User: The target is a VbhA domain-containing antitoxin from Microvirga: MTYSRDTTAISEITGQAVNTWSEEWQHECEARAVLKMSKEERDRFFNGKKDADGKTIDRGVISIRGLKSAEQIRTTVERMQVARG
The starting antibody Fv is: VH: QVQLQQSGPRLVRPSQTLSLTCAISGDSISSDWAYWSWIRQSPSRGLEWLGRTYYRSKWLNDYAVSVKSRITVNPDTSRNQFTLQLNSVTPEDTALYYCARSDLLIKPGAFSYWGQGTLVTVSS VL: QSALTQPASVSGSPGQSITISCTGTSSNIGSSNYVTWYQQHPDKAPKVLLYYVSSRASGVSSRFSGSKSGNTASLTISGLQAEDQADYHCSSYASNPRNVFGGGTKLTVL

Backbone model:
């Protein structure tokens, strides 16, 4: 006998079931986390932060994962905001 | 300052259930940023991810195909800890078991925090 | 039977450069940049060296660098030192299963 577990959740963007193993679910989880950030936290998350001398304190997601990945996160955040109304 | 402290028995008989606990300090098990995983290591198989629990609007689990029929990973929010239960163990389940935390956003899939490890022997 | 293939062992002399390969498939390393490298000394838990293919974890020397081409990720250690002697593991975070590891590589510094 094989155990079977529920591995689906409801997409906040489409209202349809998605597999929690999917990239779609992963991207929605990322967007939800970003939406909980303040404006200052979100800016630091994307762009990082430098001190007064120009030395990097934090690297941002644009630097670490690249612009294409950062744009994917922004797009998913925008879609989730629209879905929430 | 996230720290993971493991506990549980180190000897389990074949066909019984292996149970381990991972206590969390310096973070909340309900963090939207975190994934809480169990990983084991043996000479024959190397490192092997077993499964995880995490909170995203509700409690979710993902399990490796190899153990999916036998594994349960449960959060305990009141104690800020999570457990591994692996049913119907055999000697092939003998391994060093770790709990570990990975992060959702900057380091997807990287386990930056590990428990101290628990060597579990499955033997008659 | 590991999902990612690493050489079982690699050796080098102090000051040399060595490279450890990690080969998967188009469904993991070939399609995802969520590749992590770990260093593990005896009796210790693994420690992240590199994540997202080539980003160094805090405190990790620039002697460690990473790259990816096709289905193969590579860890390069330049200026090899005695304390680099350890086991090295690669992993990929992709769809089903979420996390897969290589079999590990034992690095010996001669």
């Amino acid at each position: 006998m094989t155990y079977s577990r529920d591995t689906t959740a409801i997409s906040e963007i489409t209202g349809q079931a998605v597999n929690t193993w999917s990239e779609e679910w992963q991207h929605e989880c990322e967007a939800r986390a970003v939406l909980k950030m303040s404006k200052e936290e979100r800016d630091r998350f994307f762009n990082g932060k430098k001190d007064a001398d120009g030395k990097t304190i934090d690297r941002g997601v644009i630097s670490i994962r690249g612009l294409k990945s950062a744009e994917q996160i922004r797009t998913t955040v925008e879609r989730m905001q629209v879905a929430r109304g | 300052q996230v720290q993971l402290q493991q506990s549980g028995p180190r000897l389990v008989r074949p066909s019984q259930t292996l149970s381990l606990t991972c206590a969390i300090s310096g973070d909340s098990i309900s963090s939207d940023w975190a994934y809480w995983s169990w990983i084991r290591q043996s000479p024959s198989r190397g490192l092997e991810w077993l499964g995880r629990t995490y909170y995203r609007s509700k409690w979710l689990n993902d399990y490796a195909v190899s153990v999916k029929s036998r594994i349960t990973v449960n959060p305990d929010t009141s104690r800020n800890q999570f457990t591994l239960q692996l049913n119907s163990v055999t000697p092939e389940d003998t391994a060093l078991y770790y709990c570990a935390r990975s992060d959702l956003l900057i380091k997807p899939g990287a386990f930056s925090y590990w428990g101290q490890g628990t060597l579990v022997t499955v033997s008659s | 039977q590991s999902a990612l293939t690493q050489p079982a062992s690699v050796s080098g002399s102090p000051g040399q450069s060595i490279t450890i390969s990690c080969t998967g498939t188009s469904s993991n390393i070939g399609s995802s940049n969520y590749v992590t490298w770990y260093q593990q000394h005896p009796d210790k838990a693994p420690k992240v060296l590199l994540y997202y293919v080539s980003s160094r974890a805090s405190g990790v020397s620039s002697r460690f660098s990473g790259s990816k081409s096709g289905n193969t990720a590579s860890l390069t250690i330049s200026g090899l030192q005695a304390e680099d002697q350890a086991d090295y593991h690669c992993s990929s975070y992709a769809s089903n299963p979420r996390n897969v590891f290589g079999g590990g590589t034992k690095l010996t510094v001669l």

Expert: All structures and outcomes here are computed rather than measured, with binding judged by how a structure prediction model scores each mutant's interface.

User: Numbering each chain sequentially, with target residues unprefixed, what does H:L105->Y/L:Y34->I/L:S95->M do?

Expert: It is far inferior by the score. H:L105 originally packs against E30, A33 and F45, while L:Y34 hydrogen-bonds to R65. Tyrosine may crowd the first site and isoleucine cannot keep that side-chain bond, but the mutant's placement is uncertain.

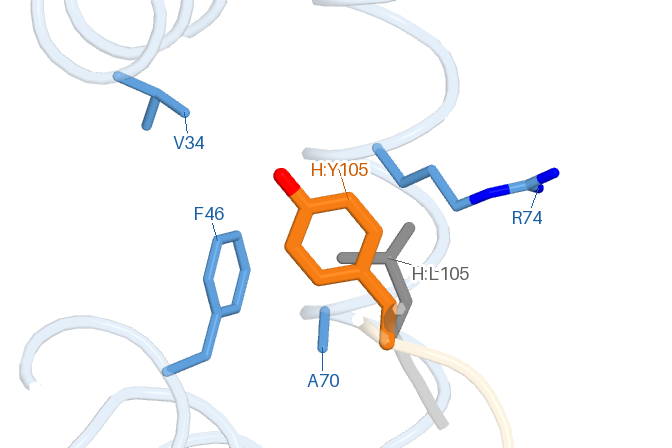
H:L105->Y (old gray, new orange) with target V34, F46, A70 and R74 (blue), the old binder overlaid on the new pose. In every panel, a dashed line is a polar contact in that particular model; only those that persist from model to model count as bonds in the text.

User: What about H:I106->S/L:P97->N/L:R98->V?

Expert: By the score, this mutant is much inferior. No dependable pose emerges. Serine plausibly gives up H:I106's hydrophobic packing against F45, V61 and I64, and valine cannot reproduce L:R98's hydrogen bonds to the backbone of T20, W21 and S22.

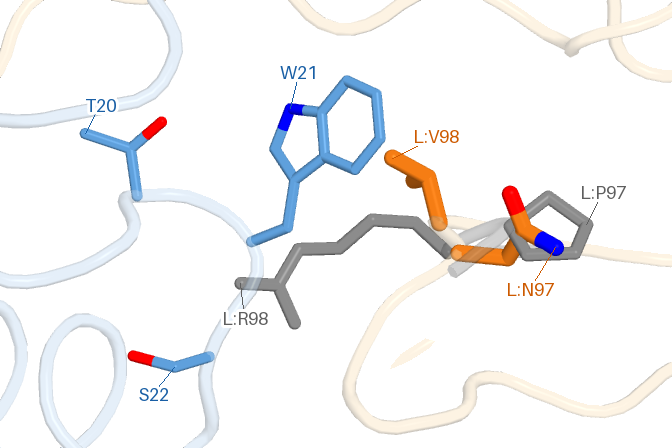
L:P97->N/L:R98->V with T20, W21 and S22.

User: And H:L104->H/H:I106->F/L:S95->R?

Expert: It scores as greatly inferior. H:L104 normally rests against C29 and E30, and H:I106 against the F45 patch. Rigid rings may fit poorly where branched chains sit, though without a reliable pose no single swap can be blamed.

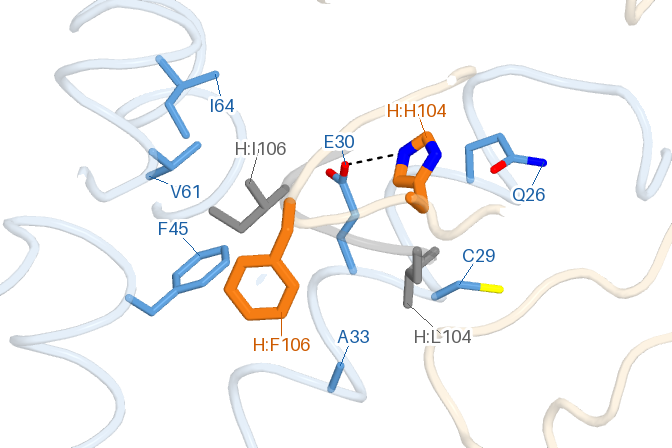
H:L104->H/H:I106->F with Q26, C29, E30, A33, F45, V61 and I64.

User: How does L:Y34->L/L:S95->N/L:R98->Y fare?

Expert: It is inferior by a wide margin, and its docking is unresolved. Leucine lacks the hydroxyl L:Y34 offers R65, and tyrosine probably cannot match the several hydrogen-bond donors that L:R98 presents to the T20–S22 backbone.

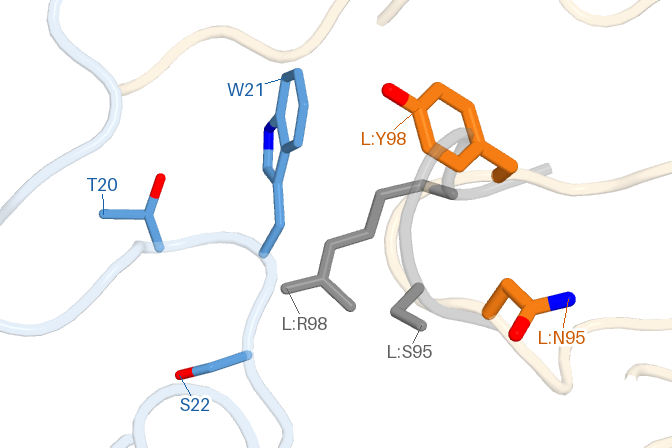
L:S95->N/L:R98->Y with T20, W21 and S22.

User: What does L:S32->Y do alone?

Expert: The score rates it far inferior. This CDR-L1 serine has no consistent target contact, and the mutant cannot be placed reliably, so the contacts leave the drop unexplained.

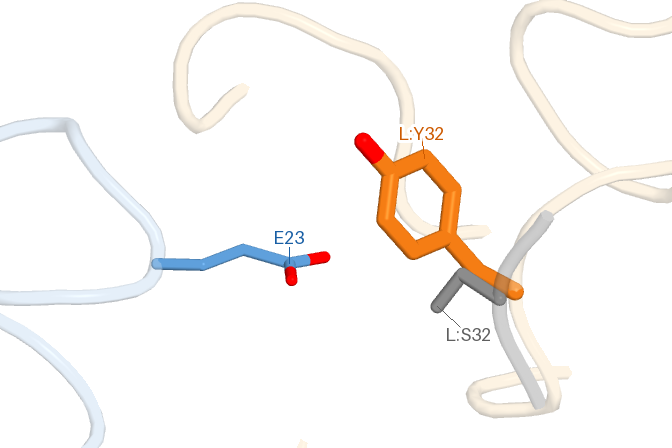
L:S32->Y with E23.

User: And H:L105->F/L:Y52->R/L:Y93->L?

Expert: This is much inferior by the score, with no trustworthy pose. Leucine forfeits L:Y93's hydrogen bond to Q26. L:Y52 lies against R65 and bonds to its backbone, so an arginine there may be repelled. Phenylalanine could also be too bulky for H:L105's site.

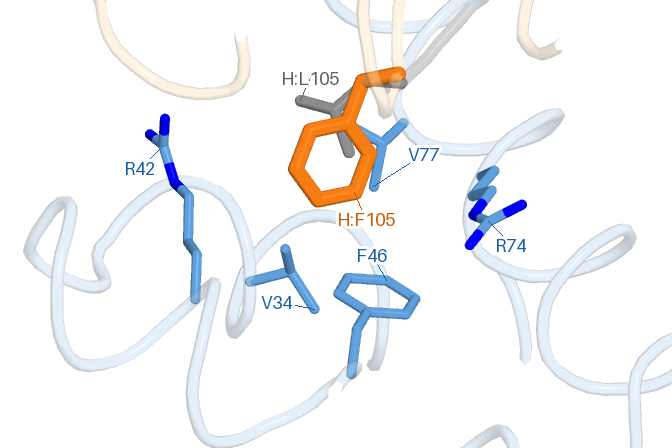
H:L105->F with V34, R42, F46, R74 and V77, the old binder overlaid on the new pose.

User: What happens with H:Y35->F?

Expert: It comes out far inferior. The CDR-H1 tyrosine hydrogen-bonds to Q26 on a target helix. Phenylalanine removes only the hydroxyl, yet the pose becomes uncertain, suggesting that this bond helps anchor the antibody.

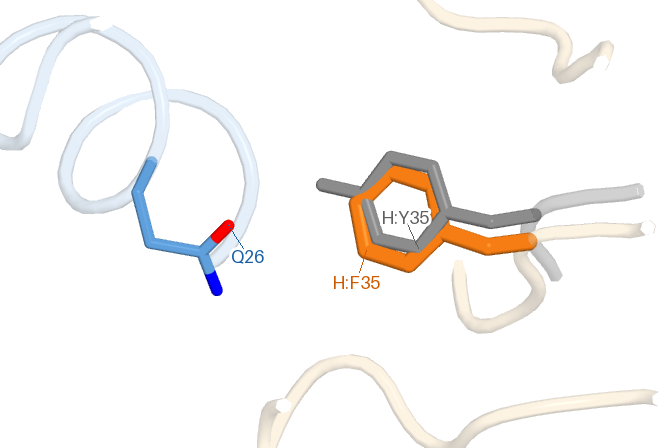
H:Y35->F with Q26.

User: How about H:W33->K/H:K58->R/L:S32->Y?

Expert: It is superior by the score and becomes the running best. L:Y32 now packs against E23, H:R58 grazes T8 and A9 as lysine does, and H:K33 gives up tryptophan's packing against A33 and M37. Hydrogen bonds from L:Y52 to the R65 backbone, L:Y93 to Q26 and L:R98 to the S22 backbone also disappear. Since L:S32->Y alone scores poorly, the gain seems to depend on its companions, in a way the contacts do not explain.

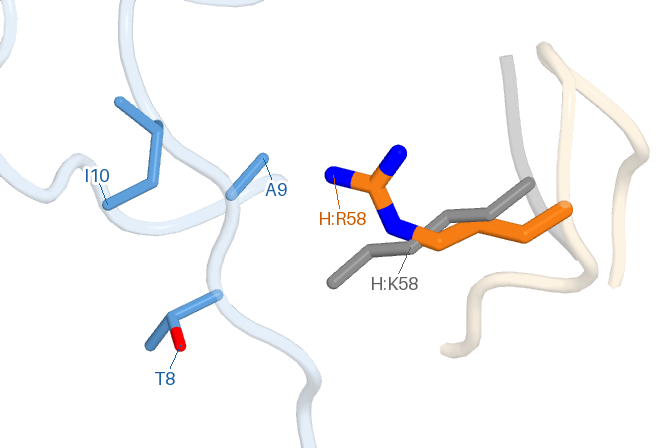
H:K58->R with T8, A9 and I10.

User: What does H:K107->L/L:N33->D do on that background?

Expert: The score finds it superior, so both swaps join the running best. Neither position holds a steady target contact before or after. Both make the binder's charge more negative, which might suit a site containing R59 and R65, but no contact demonstrates this.

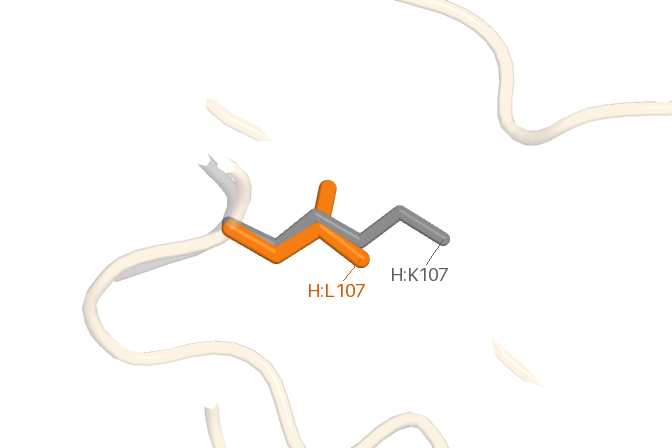
H:K107->L, with no target residue near enough to draw.

User: And H:N61->G/H:L104->F?

Expert: This mutant is far inferior to the running best. H:G61 keeps one hydrogen bond to T7 but loses the backbone-to-backbone one. H:F104 still packs against C29 and E30 and adds a bond from its backbone to Q26, while H:I106 gains packing against I64. Glycine's flexibility or phenylalanine's bulk may outweigh those additions.

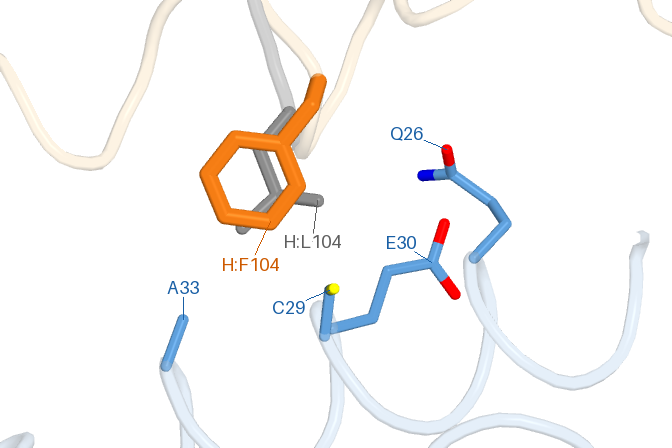
H:L104->F with Q26, C29, E30 and A33.

User: What about H:R52->S/L:Y34->D/L:N96->Y?

Expert: It is greatly inferior by the score. In the running best, L:N96 leans on W21, H:R52 brushes T20, and L:Y34 only skims E30 and R65. Aspartate might repel E30 and tyrosine might crowd W21, but the new pose is too uncertain to tell.

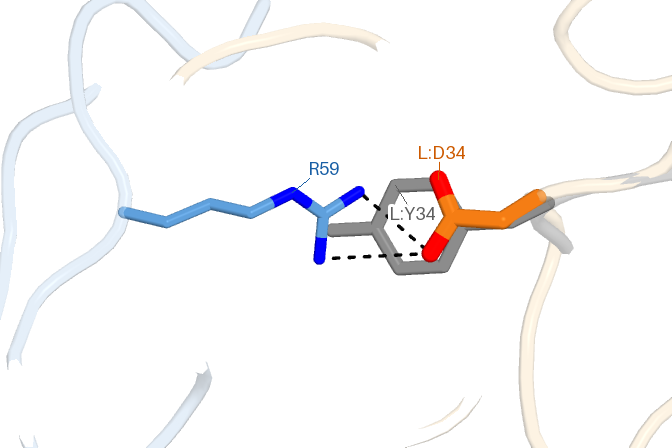
L:Y34->D with R59, the old binder overlaid on the new pose.

User: How does H:T53->S/L:Y32->E/L:S55->R compare?

Expert: The score marks it much inferior, and it finds no settled placement. Glutamate replaces L:Y32's packing against E23 with a potentially repulsive charge. Arginine may be too long to preserve L:S55's hydrogen bond to the I64 backbone.

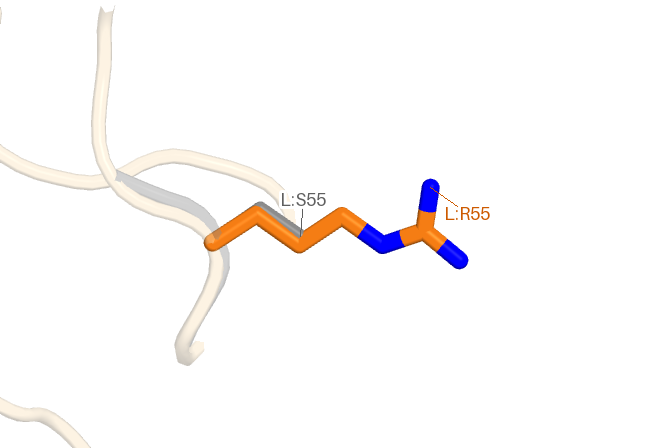
L:S55->R, the old binder overlaid on the new pose, with no target residue near enough to draw.

User: And H:Y35->H/H:W59->K?

Expert: It scores as far inferior, with doubtful docking. Histidine can hydrogen-bond but may not reach Q26 as H:Y35 does, which fits the phenylalanine result. H:W59 only grazes T7, though its loss could contribute too.

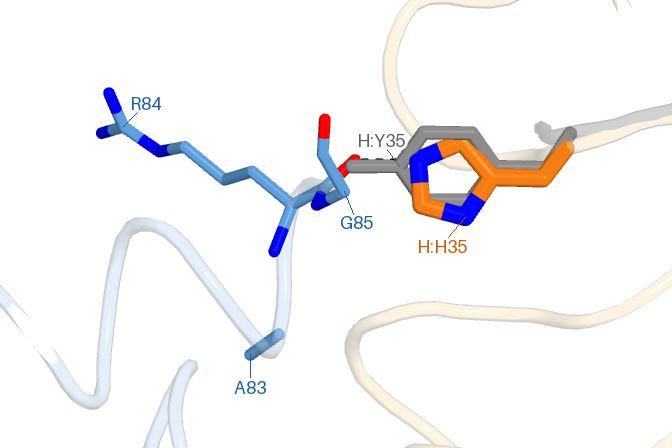
H:Y35->H with A83, R84 and G85, the old binder overlaid on the new pose.

User: What happens with L:S95->G?

Expert: By the score it is superior, making it the running best. This CDR-L3 position just brushes W21 either way, but H:R52 gains a hydrogen bond to the T20 backbone, and L:Y93 gains bonds to the backbone of W21 and E23. Glycine may let the loop settle so that other residues fit better.

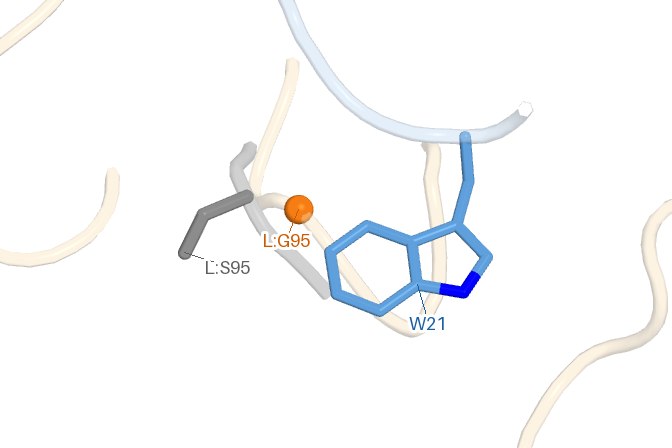
L:S95->G with W21.

User: What about H:R58->K/H:L105->A/L:Y93->R?

Expert: It is inferior by a large margin and lacks a reliable pose. H:R58 now bonds to the T8 backbone, and L:Y93 to that of W21 and E23, geometries their replacements may miss. Alanine is probably too small to reach F45 as H:L105 does.

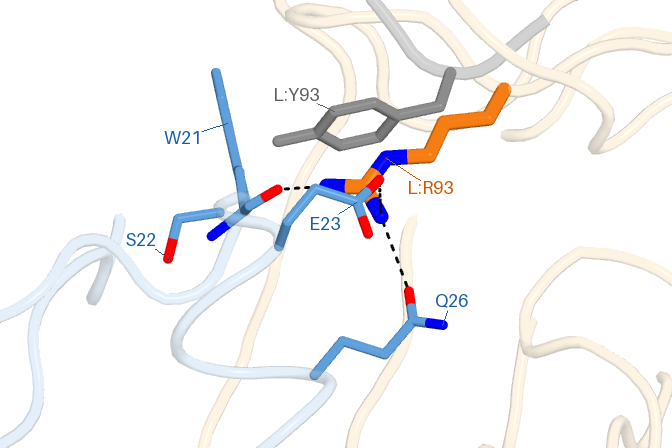
L:Y93->R with W21, S22, E23 and Q26.

User: And H:L104->K/L:Y34->H?

Expert: The result is far inferior by the score, with uncertain placement. Lysine brings a charge to where leucine packs against C29 and E30, and histidine may be too short for the hydrogen bonds L:Y34 now makes to E23 and H27.

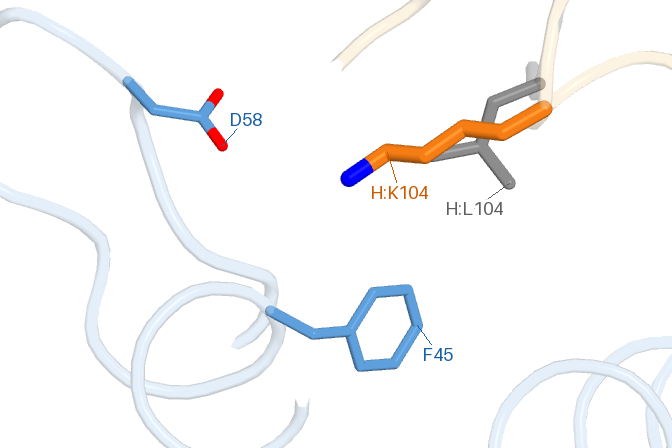
H:L104->K with F45 and D58, the old binder overlaid on the new pose.

User: Which design is best overall?

Expert: The one carrying H:W33->K/H:K58->R/H:K107->L/L:S32->Y/L:N33->D/L:S95->G, which is far superior to the start by the score and has a confidently predicted interface: VH: QVQLQQSGPRLVRPSQTLSLTCAISGDSISSDKAYWSWIRQSPSRGLEWLGRTYYRSRWLNDYAVSVKSRITVNPDTSRNQFTLQLNSVTPEDTALYYCARSDLLILPGAFSYWGQGTLVTVSS VL: QSALTQPASVSGSPGQSITISCTGTSSNIGSYDYVTWYQQHPDKAPKVLLYYVSSRASGVSSRFSGSKSGNTASLTISGLQAEDQADYHCSSYAGNPRNVFGGGTKLTVL

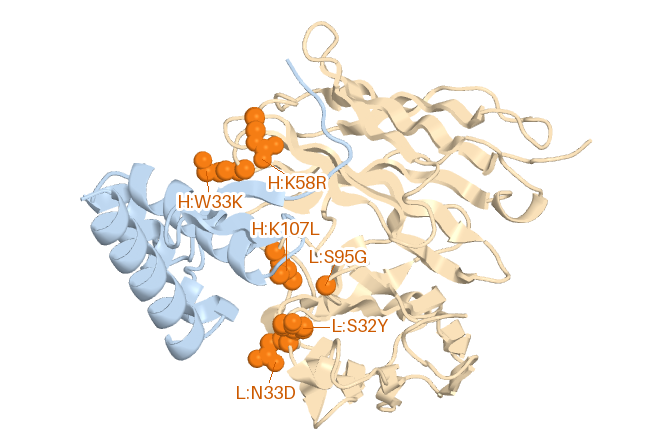
The final complex, target pale blue and binder pale orange, with side chains changed from the start as orange spheres.

User: What does this target want from a binder?

Expert: The predictions favor a tyrosine at H:35 to bond with Q26 and a glycine at L:95, both supported by single swaps. Less directly, they favor leucines at H:104 and H:105 against C29, E30 and F45, and tyrosines at L:32 and L:34 around E23, although L:Y32 succeeds only alongside other swaps.

The target's exposed backbone takes hydrogen bonds from H:R52, H:Y54, H:R58, L:S55, L:Y93 and L:R98. The modelled interface also relies on acidic H:D32 pairing with K36, H:D62 meeting T20 and W21, and aromatic L:Y51 and L:Y52 lying against I64 and R65.

The predictions disfavor removing the H:Y35 hydroxyl. They also argue against rings or charge at H:104, resizing H:105 or H:106, and replacing L:Y34, L:Y93 or L:R98, though that evidence comes only from combined swaps.